# Reading a minibinder interface, one side chain at a time

Our target is a BON domain-containing protein from Rhodocyclales, or possibly one domain of it: MEQVSQNPMDLPAAEAAKLVKRLVPAVDKDGKPTGKDEEVAVKAAEVFANRVRGDVLTVVTIDGQKLTGRVPPAKAEK

Our starting design is an 89-residue minibinder: SYYSNKEIIELSVRIFAKIIGVKLSYLEFFAKQISKDTVMVAVFDDKNGNDALFTVSKKGKVKMLIFYGKYENPVEIISTLKDLKKLLN

Here is the predicted structure of the unmutated complex.
């Protein structure tokens, strides 16, 4: 069968990775949760797929997480 | 027997469309064989934002199925494409 995906990703993986963050519970020096989250960068290699819908970017990672971000107006015109 | 990549992708997308009740035309997907034994399919529901991730072995075992929308209960690890095909009637 011919390809079933015409455009495998809306944005390059490296670009999509810059537009999303993982949230990880922040801990204090004793290892106890502070009640706040820490943003952790996402690597391009972790991006399995992404989709732009309006100005919202959805990233699915290779380990099965869904991450959400925003696309600057100049890129939202896909 | 083994499933082709095309069969795995088509079944994953069609099954998801049936579960969430949308036309196939509303679904976009990205799929890749990620190892000798495994195909991964991300499905994006442009109508309602009910996205999903299928990880399926070439032998038809559903290794992982995650629904990211209101259908939050993943299929059991031992589920197979044969079991999921029953949903298509």
């Amino acid at each position: 069968m011919e390809q079933v995906s015409q455009n495998p990703m809306d944005l390059p993986a490296a670009e999509a990775a810059k537009l999303v963050k993982r949230l990880v519970p922040a801990v204090d020096k004793d290892g106890k949760p502070t009640g706040k989250d820490e943003e952790v960068a996402v690597k391009a290699a972790e991006v399995f797929a992404n989709r732009v819908r309006g100005d919202v970017l959805t990233v699915v990672t290779i380990d099965g997480q869904k991450l959400t971000g925003r696309v600057p107006p100049a890129k939202a015109e896909k | 027997s083994y499933y082709s990549n095309k069969e795995i992708i088509e079944l994953s997308v069609r099954i998801f469309a049936k579960i969430i009740g949308v036309k196939l035309s509303y679904l976009e997907f990205f799929a890749k064989q990620i190892s000798k034994d495994t195909v991964m399919v991300a499905v994006f529901d442009d109508k309602n934002g009910n996205d999903a991730l299928f990880t399926v072995s070439k032998k038809g075992k559903v290794k992982m199925l995650i629904f990211y929308g209101k259908y939050e209960n993943p299929v059991e690890i031992i589920s197979t494409l044969k079991d999921l095909k029953k949903l298509l009637n």

The site includes target strands bearing Phe48, Ala49, Arg51, Arg53, Val60 and Lys66, along with the loop at the target's N-terminus. The binder faces it mainly with a sheet of its own.

All structures and changes in binding here are computed, not measured. Each round makes one substitution in the reference, the best design so far, and only an improvement is carried forward.

## 1. Tyrosine in place of Phe30

With tyrosine in place of Phe30, predicted binding is about the same as for the reference. On the binder's first strand, phenylalanine rests against the target's Pro8, Met9, Phe48 and Ala49. Tyrosine keeps all but Pro8, so there seems to be room for its hydroxyl.

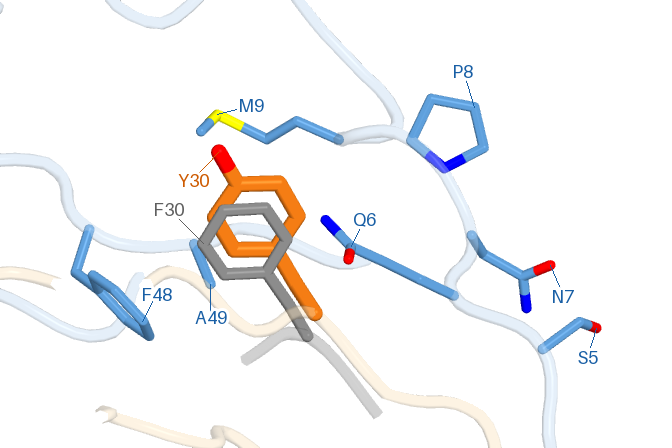
Tyrosine (orange) in place of Phe30 (gray), with target residues in blue, including Pro8, Met9, Phe48 and Ala49. These views use one predicted model apiece and draw its polar contacts as dashes; a bond that most other predictions lack is treated as absent in the text.

## 2. Glutamine in place of Met40

As long as glutamine stands in place of Met40, the binder is expected to underperform the reference. Both side chains reach from the second strand to the target's Phe48, and glutamine adds a hydrogen bond to the backbone of target Ile62. Perhaps that bond cannot repay the cost of stripping water from the amide.

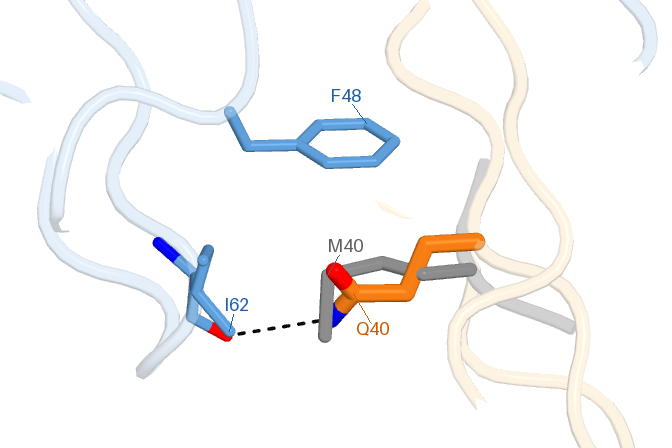
Glutamine in place of Met40, with target Phe48 and Ile62.

## 3. Leucine in place of Asp46

Once leucine is introduced in place of Asp46, the modelled binder is neither tighter nor weaker. This loop position still touches target Arg53 but loses its salt bridge to Arg51. The binder's Glu28 now pairs with that arginine, which may compensate.

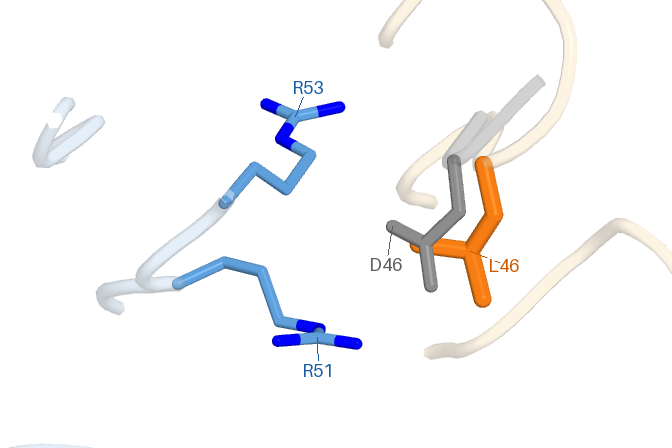
Leucine in place of Asp46, with target Arg51 and Arg53.

## 4. Arginine in place of Lys6

Arginine in place of Lys6 is predicted to be neutral for affinity. We are on the first helix, exchanging one positive side chain for another, and neither makes lasting contact with the target.

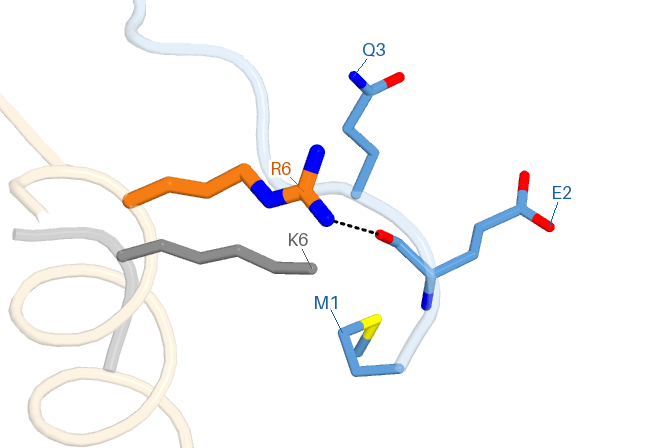
Arginine in place of Lys6, with target Met1, Glu2 and Gln3.

## 5. Methionine in place of Phe29

With methionine in place of Phe29, computed binding stays about level. The first-strand ring lies against the target's Val4 and Ser5, whereas methionine finds no regular partner. Other contacts rearrange slightly, but the ring itself appears dispensable.

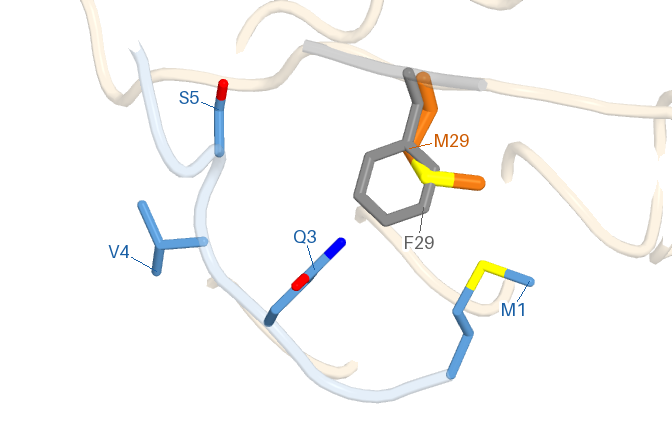
Methionine in place of Phe29, with target Val4 and Ser5.

## 6. Phenylalanine in place of Tyr68

With phenylalanine in place of Tyr68, the binder is expected to track the reference closely. This loop residue loses its hydrogen bond to the backbone of target Gly64, yet still covers Gly64, Gln65 and Lys66 and now reaches Val60. The binder's Gly49 also gains a backbone hydrogen bond to Lys66. The hydroxyl looks optional.

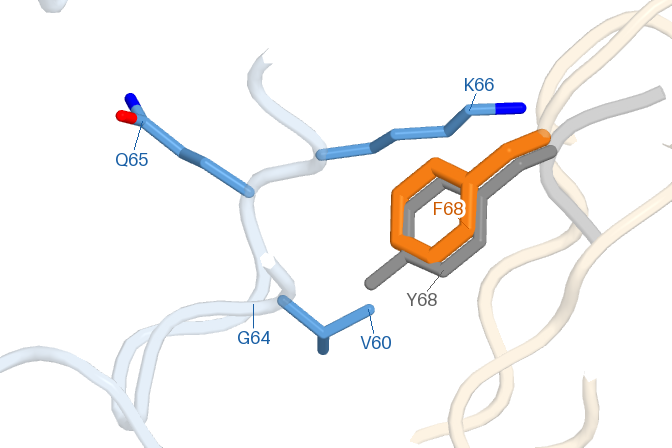
Phenylalanine in place of Tyr68, with target Val60, Gly64, Gln65 and Lys66.

## 7. Tryptophan in place of Asp51

Once tryptophan takes the place of Asp51, predicted binding becomes far weaker. From its loop, the aspartate forms salt bridges with the target's Arg53 and Lys66. Tryptophan removes the charge and adds considerable bulk, and the complex can no longer be modelled reliably. Either change could be responsible.

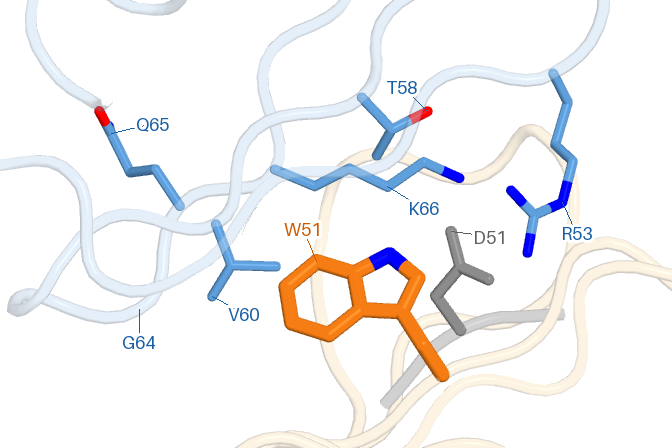
Tryptophan in place of Asp51, with target Arg53, Val60 and Lys66.

## 8. Serine in place of Phe44

Serine in place of Phe44 is predicted to reduce affinity sharply. This second-strand ring nestles among the target's Ala49, Asn50, Arg51 and Val60. With serine, no convincing bound arrangement emerges, probably because so small and polar a side chain cannot fill that space.

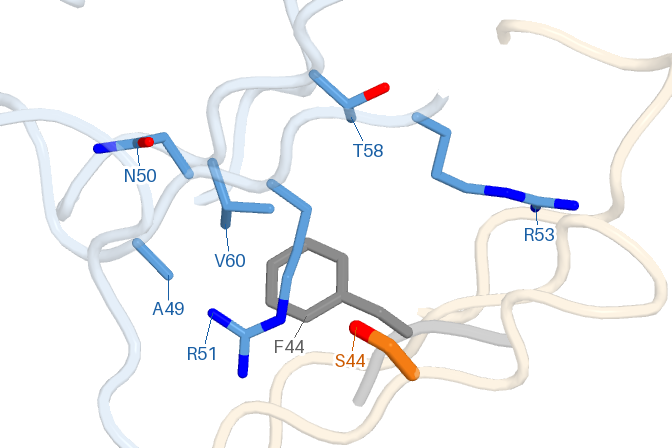
Serine in place of Phe44, with target Ala49, Asn50, Arg51 and Val60.

## 9. Valine in place of Phe30

With valine in place of Phe30, predicted binding is about the same as for the reference. Valine keeps target Ala49 but gives up Pro8, Met9 and Phe48, while the binder's Asn5 picks up target Val4. In this design, the smaller footprint carries no evident cost.

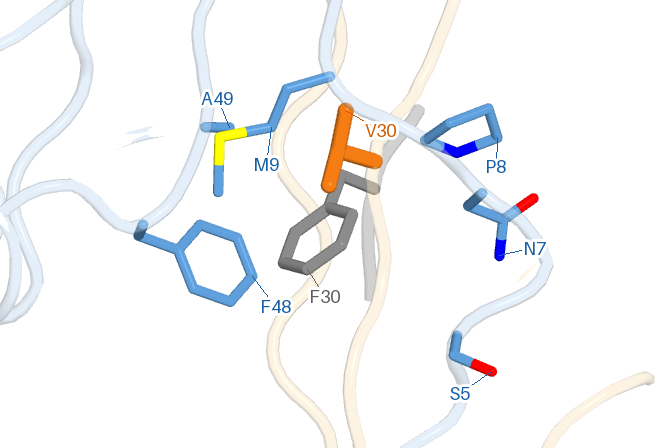
Valine in place of Phe30, with target Pro8, Met9, Phe48 and Ala49.

## 10. Isoleucine in place of Thr38

As long as isoleucine stands in place of Thr38, the binder is expected to outbind the reference, so this becomes our new reference. Neither residue has a persistent target contact. Elsewhere, binder Met40 reaches target Ile62 and Gly49 bonds to Lys66, while Tyr68 loses its bond to Gly64. Isoleucine suits strands and might steady the second one, but the contacts offer no clear explanation.

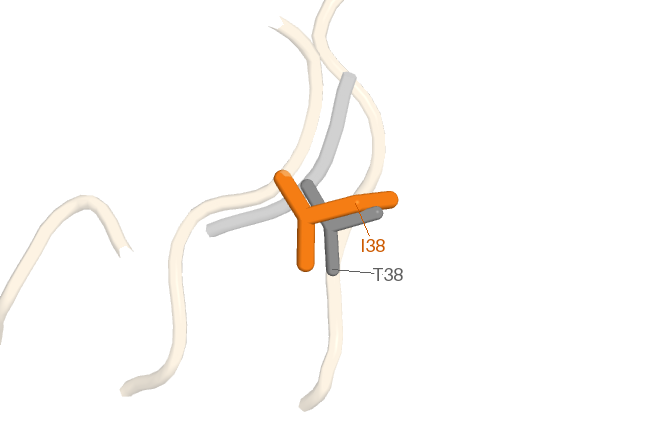
Isoleucine in place of Thr38, with no target residue near enough to draw.

## 11. Proline in place of Phe29

Once proline is introduced in place of Phe29, the design is predicted to bind more tightly, and the reference now carries both Ile38 and Pro29. Phenylalanine leans on target Ser5, which proline only grazes. Around it, however, the binder's Ile9 meets Ser5, Phe30 meets Pro8, and Ala31 gains a backbone hydrogen bond to Ser5, though some contacts around target Gln65 fade.

Since methionine here was neutral, simply removing the aromatic ring seems insufficient. Proline restricts the backbone, and may shape the first strand to receive the target's N-terminal loop.

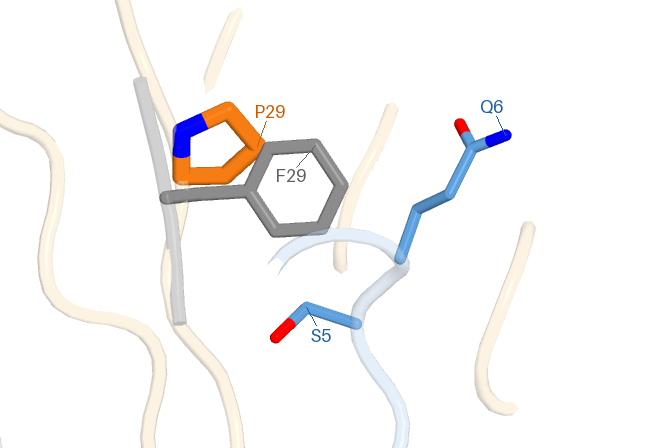
Proline in place of Phe29, with target Ser5 and Gln6.

## 12. Tyrosine in place of Phe44

Tyrosine in place of Phe44 is predicted to reduce affinity severely, leaving no dependable model of the complex. Only a hydroxyl is added to the ring seated among target Ala49, Asn50, Arg51 and Val60. Taken with serine, this suggests a snug site that needs filling but cannot accommodate a polar tip.

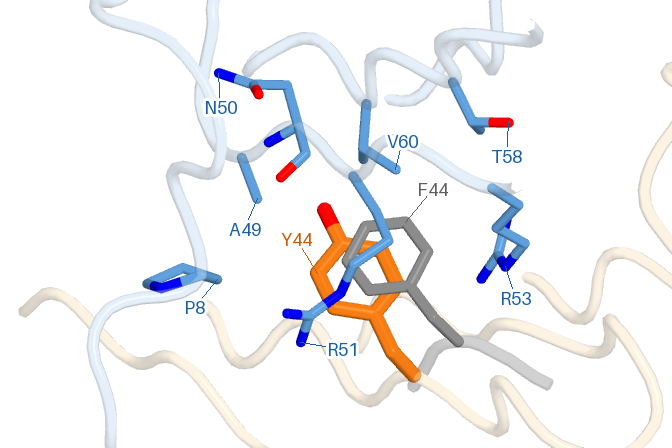
Tyrosine in place of Phe44, with target Ala49, Asn50, Arg51 and Val60.

## 13. Proline in place of Leu53

With proline in place of Leu53, computed binding is far weaker than for the reference. Leucine, on the third strand, lies against the target's Phe48 and Val60. Proline touches Gly64 instead, the binder shifts, and its first helix loses target Val4 and Ser5. Proline lacks both leucine's reach and a backbone NH, so it may disturb the sheet as well as the hydrophobic contact.

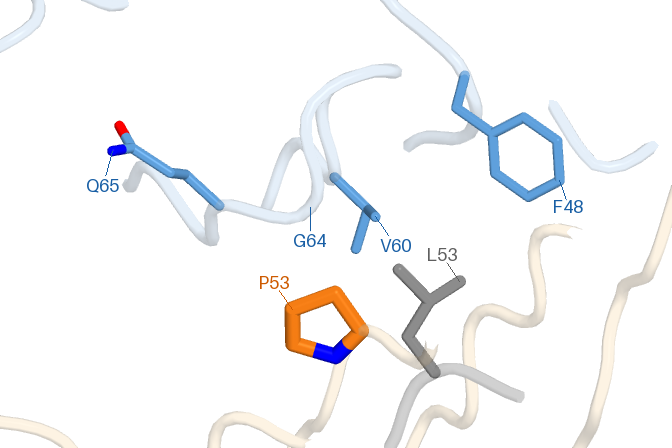
Proline in place of Leu53, with target Phe48, Val60 and Gly64.

## 14. Threonine in place of Val41

With threonine in place of Val41, the binder is expected to stay close to the reference. These similarly shaped residues on the second strand merely brush target Phe48, and gains and losses elsewhere seem to balance.

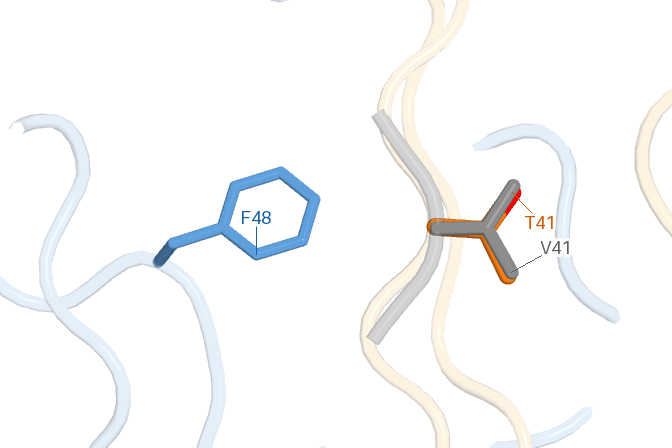
Threonine in place of Val41, with target Phe48.

## 15. Lysine in place of Glu28

Once lysine takes the place of Glu28, the modelled binder becomes weaker. The first-strand glutamate hydrogen-bonds to target Asn7 and lies against Arg51. Lysine touches both but loses that bond, and although binder Pro29 gains a backbone bond to Asn7, the helix contacts with Val4 reshuffle. A positive charge beside Arg51 is plausibly unwelcome.

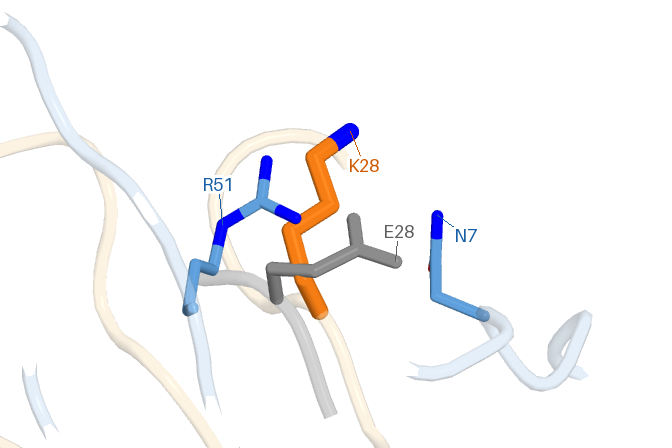
Lysine in place of Glu28, with target Asn7 and Arg51.

## 16. Serine in place of Met40

Serine in place of Met40 is predicted to leave affinity about unchanged, and it still touches target Phe48. So polarity alone is unlikely to explain the loss with glutamine. That longer amide may fit poorly, although the reference has also changed since then.

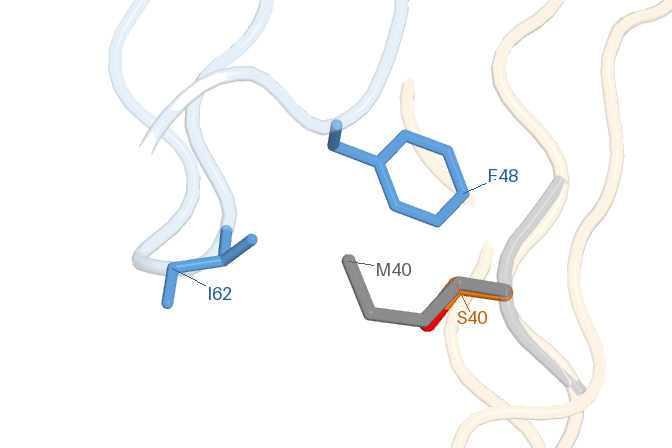
Serine in place of Met40, with target Phe48 and Ile62.

## 17. Glycine in place of Ala31

With glycine in place of Ala31, predicted binding is weaker than for the reference. Alanine's backbone hydrogen-bonds to the target's Val4 and Ser5. Glycine has the same backbone groups, yet loses these bonds and only skims Phe48. Its flexibility probably loosens the first strand's pairing with the target.

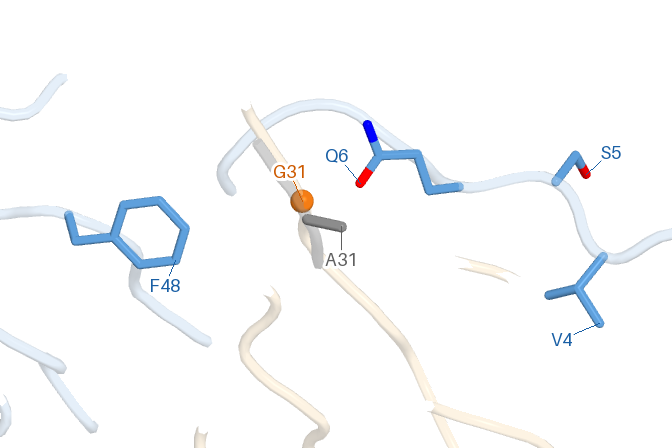
Glycine in place of Ala31, with target Val4, Ser5 and Phe48.

## 18. Valine in place of Phe30

As long as valine stands in place of Phe30, the binder is expected to fall far below the current reference. Phenylalanine now touches target Gln3, Pro8, Met9, Phe48 and Ala49. Valine retains only Ala49, and the binder's helix loses Val4 and Ser5.

This same substitution was neutral in round 9, before Ile38 and Pro29. The improved design seems to depend on the ring to hold the target's N-terminal loop, so tolerance in one sequence need not transfer to another.

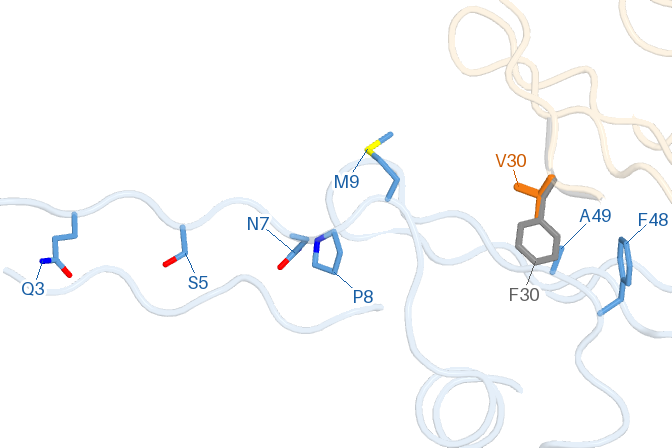
Valine in place of Phe30, with target Gln3, Pro8, Met9, Phe48 and Ala49.

## What this target wants

The best design has isoleucine in place of Thr38 and proline in place of Phe29: SYYSNKEIIELSVRIFAKIIGVKLSYLEPFAKQISKDIVMVAVFDDKNGNDALFTVSKKGKVKMLIFYGKYENPVEIISTLKDLKKLLN

It is predicted to bind far better than the starting design, through a confidently modelled interface.

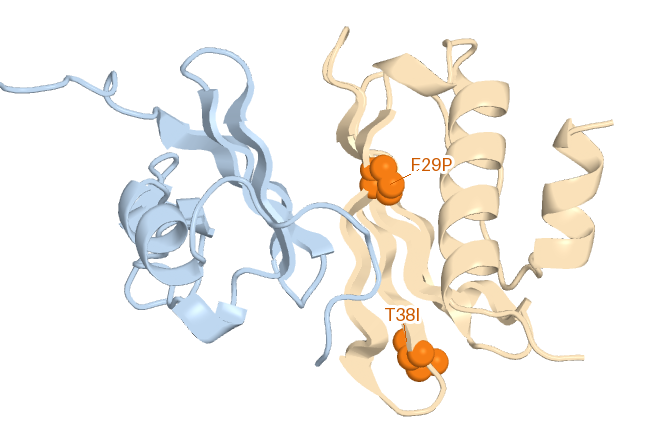
The final complex, with the target pale blue, the binder pale orange and the side chains that differ from the start as orange spheres.

The predictions favor a hydrophobic center, with binder Phe44 against target Ala49 and Val60, Leu53 against Phe48 and Val60, and, in the final design, an aromatic ring at position 30. Beside this center, they favor binder Asp51 facing target Arg53 and Lys66, and glutamate over lysine at 28, near Arg51.

They also favor a first strand that pairs with the target's N-terminal loop, through Ala31 and Gln33 in the final model. Pro29 and Ile38 appear to help indirectly, with little or no target contact of their own.

Binder positions 6, 41, 46 and 68 tolerate the substitutions tried, and position 40 accepts serine but disfavors glutamine. Above all, the predictions argue against shrinking Phe44 or adding a hydroxyl to it, putting a bulky neutral residue at 51 or proline at 53, and loosening the first strand's grip with glycine at 31 or, once Pro29 and Ile38 are present, valine at 30.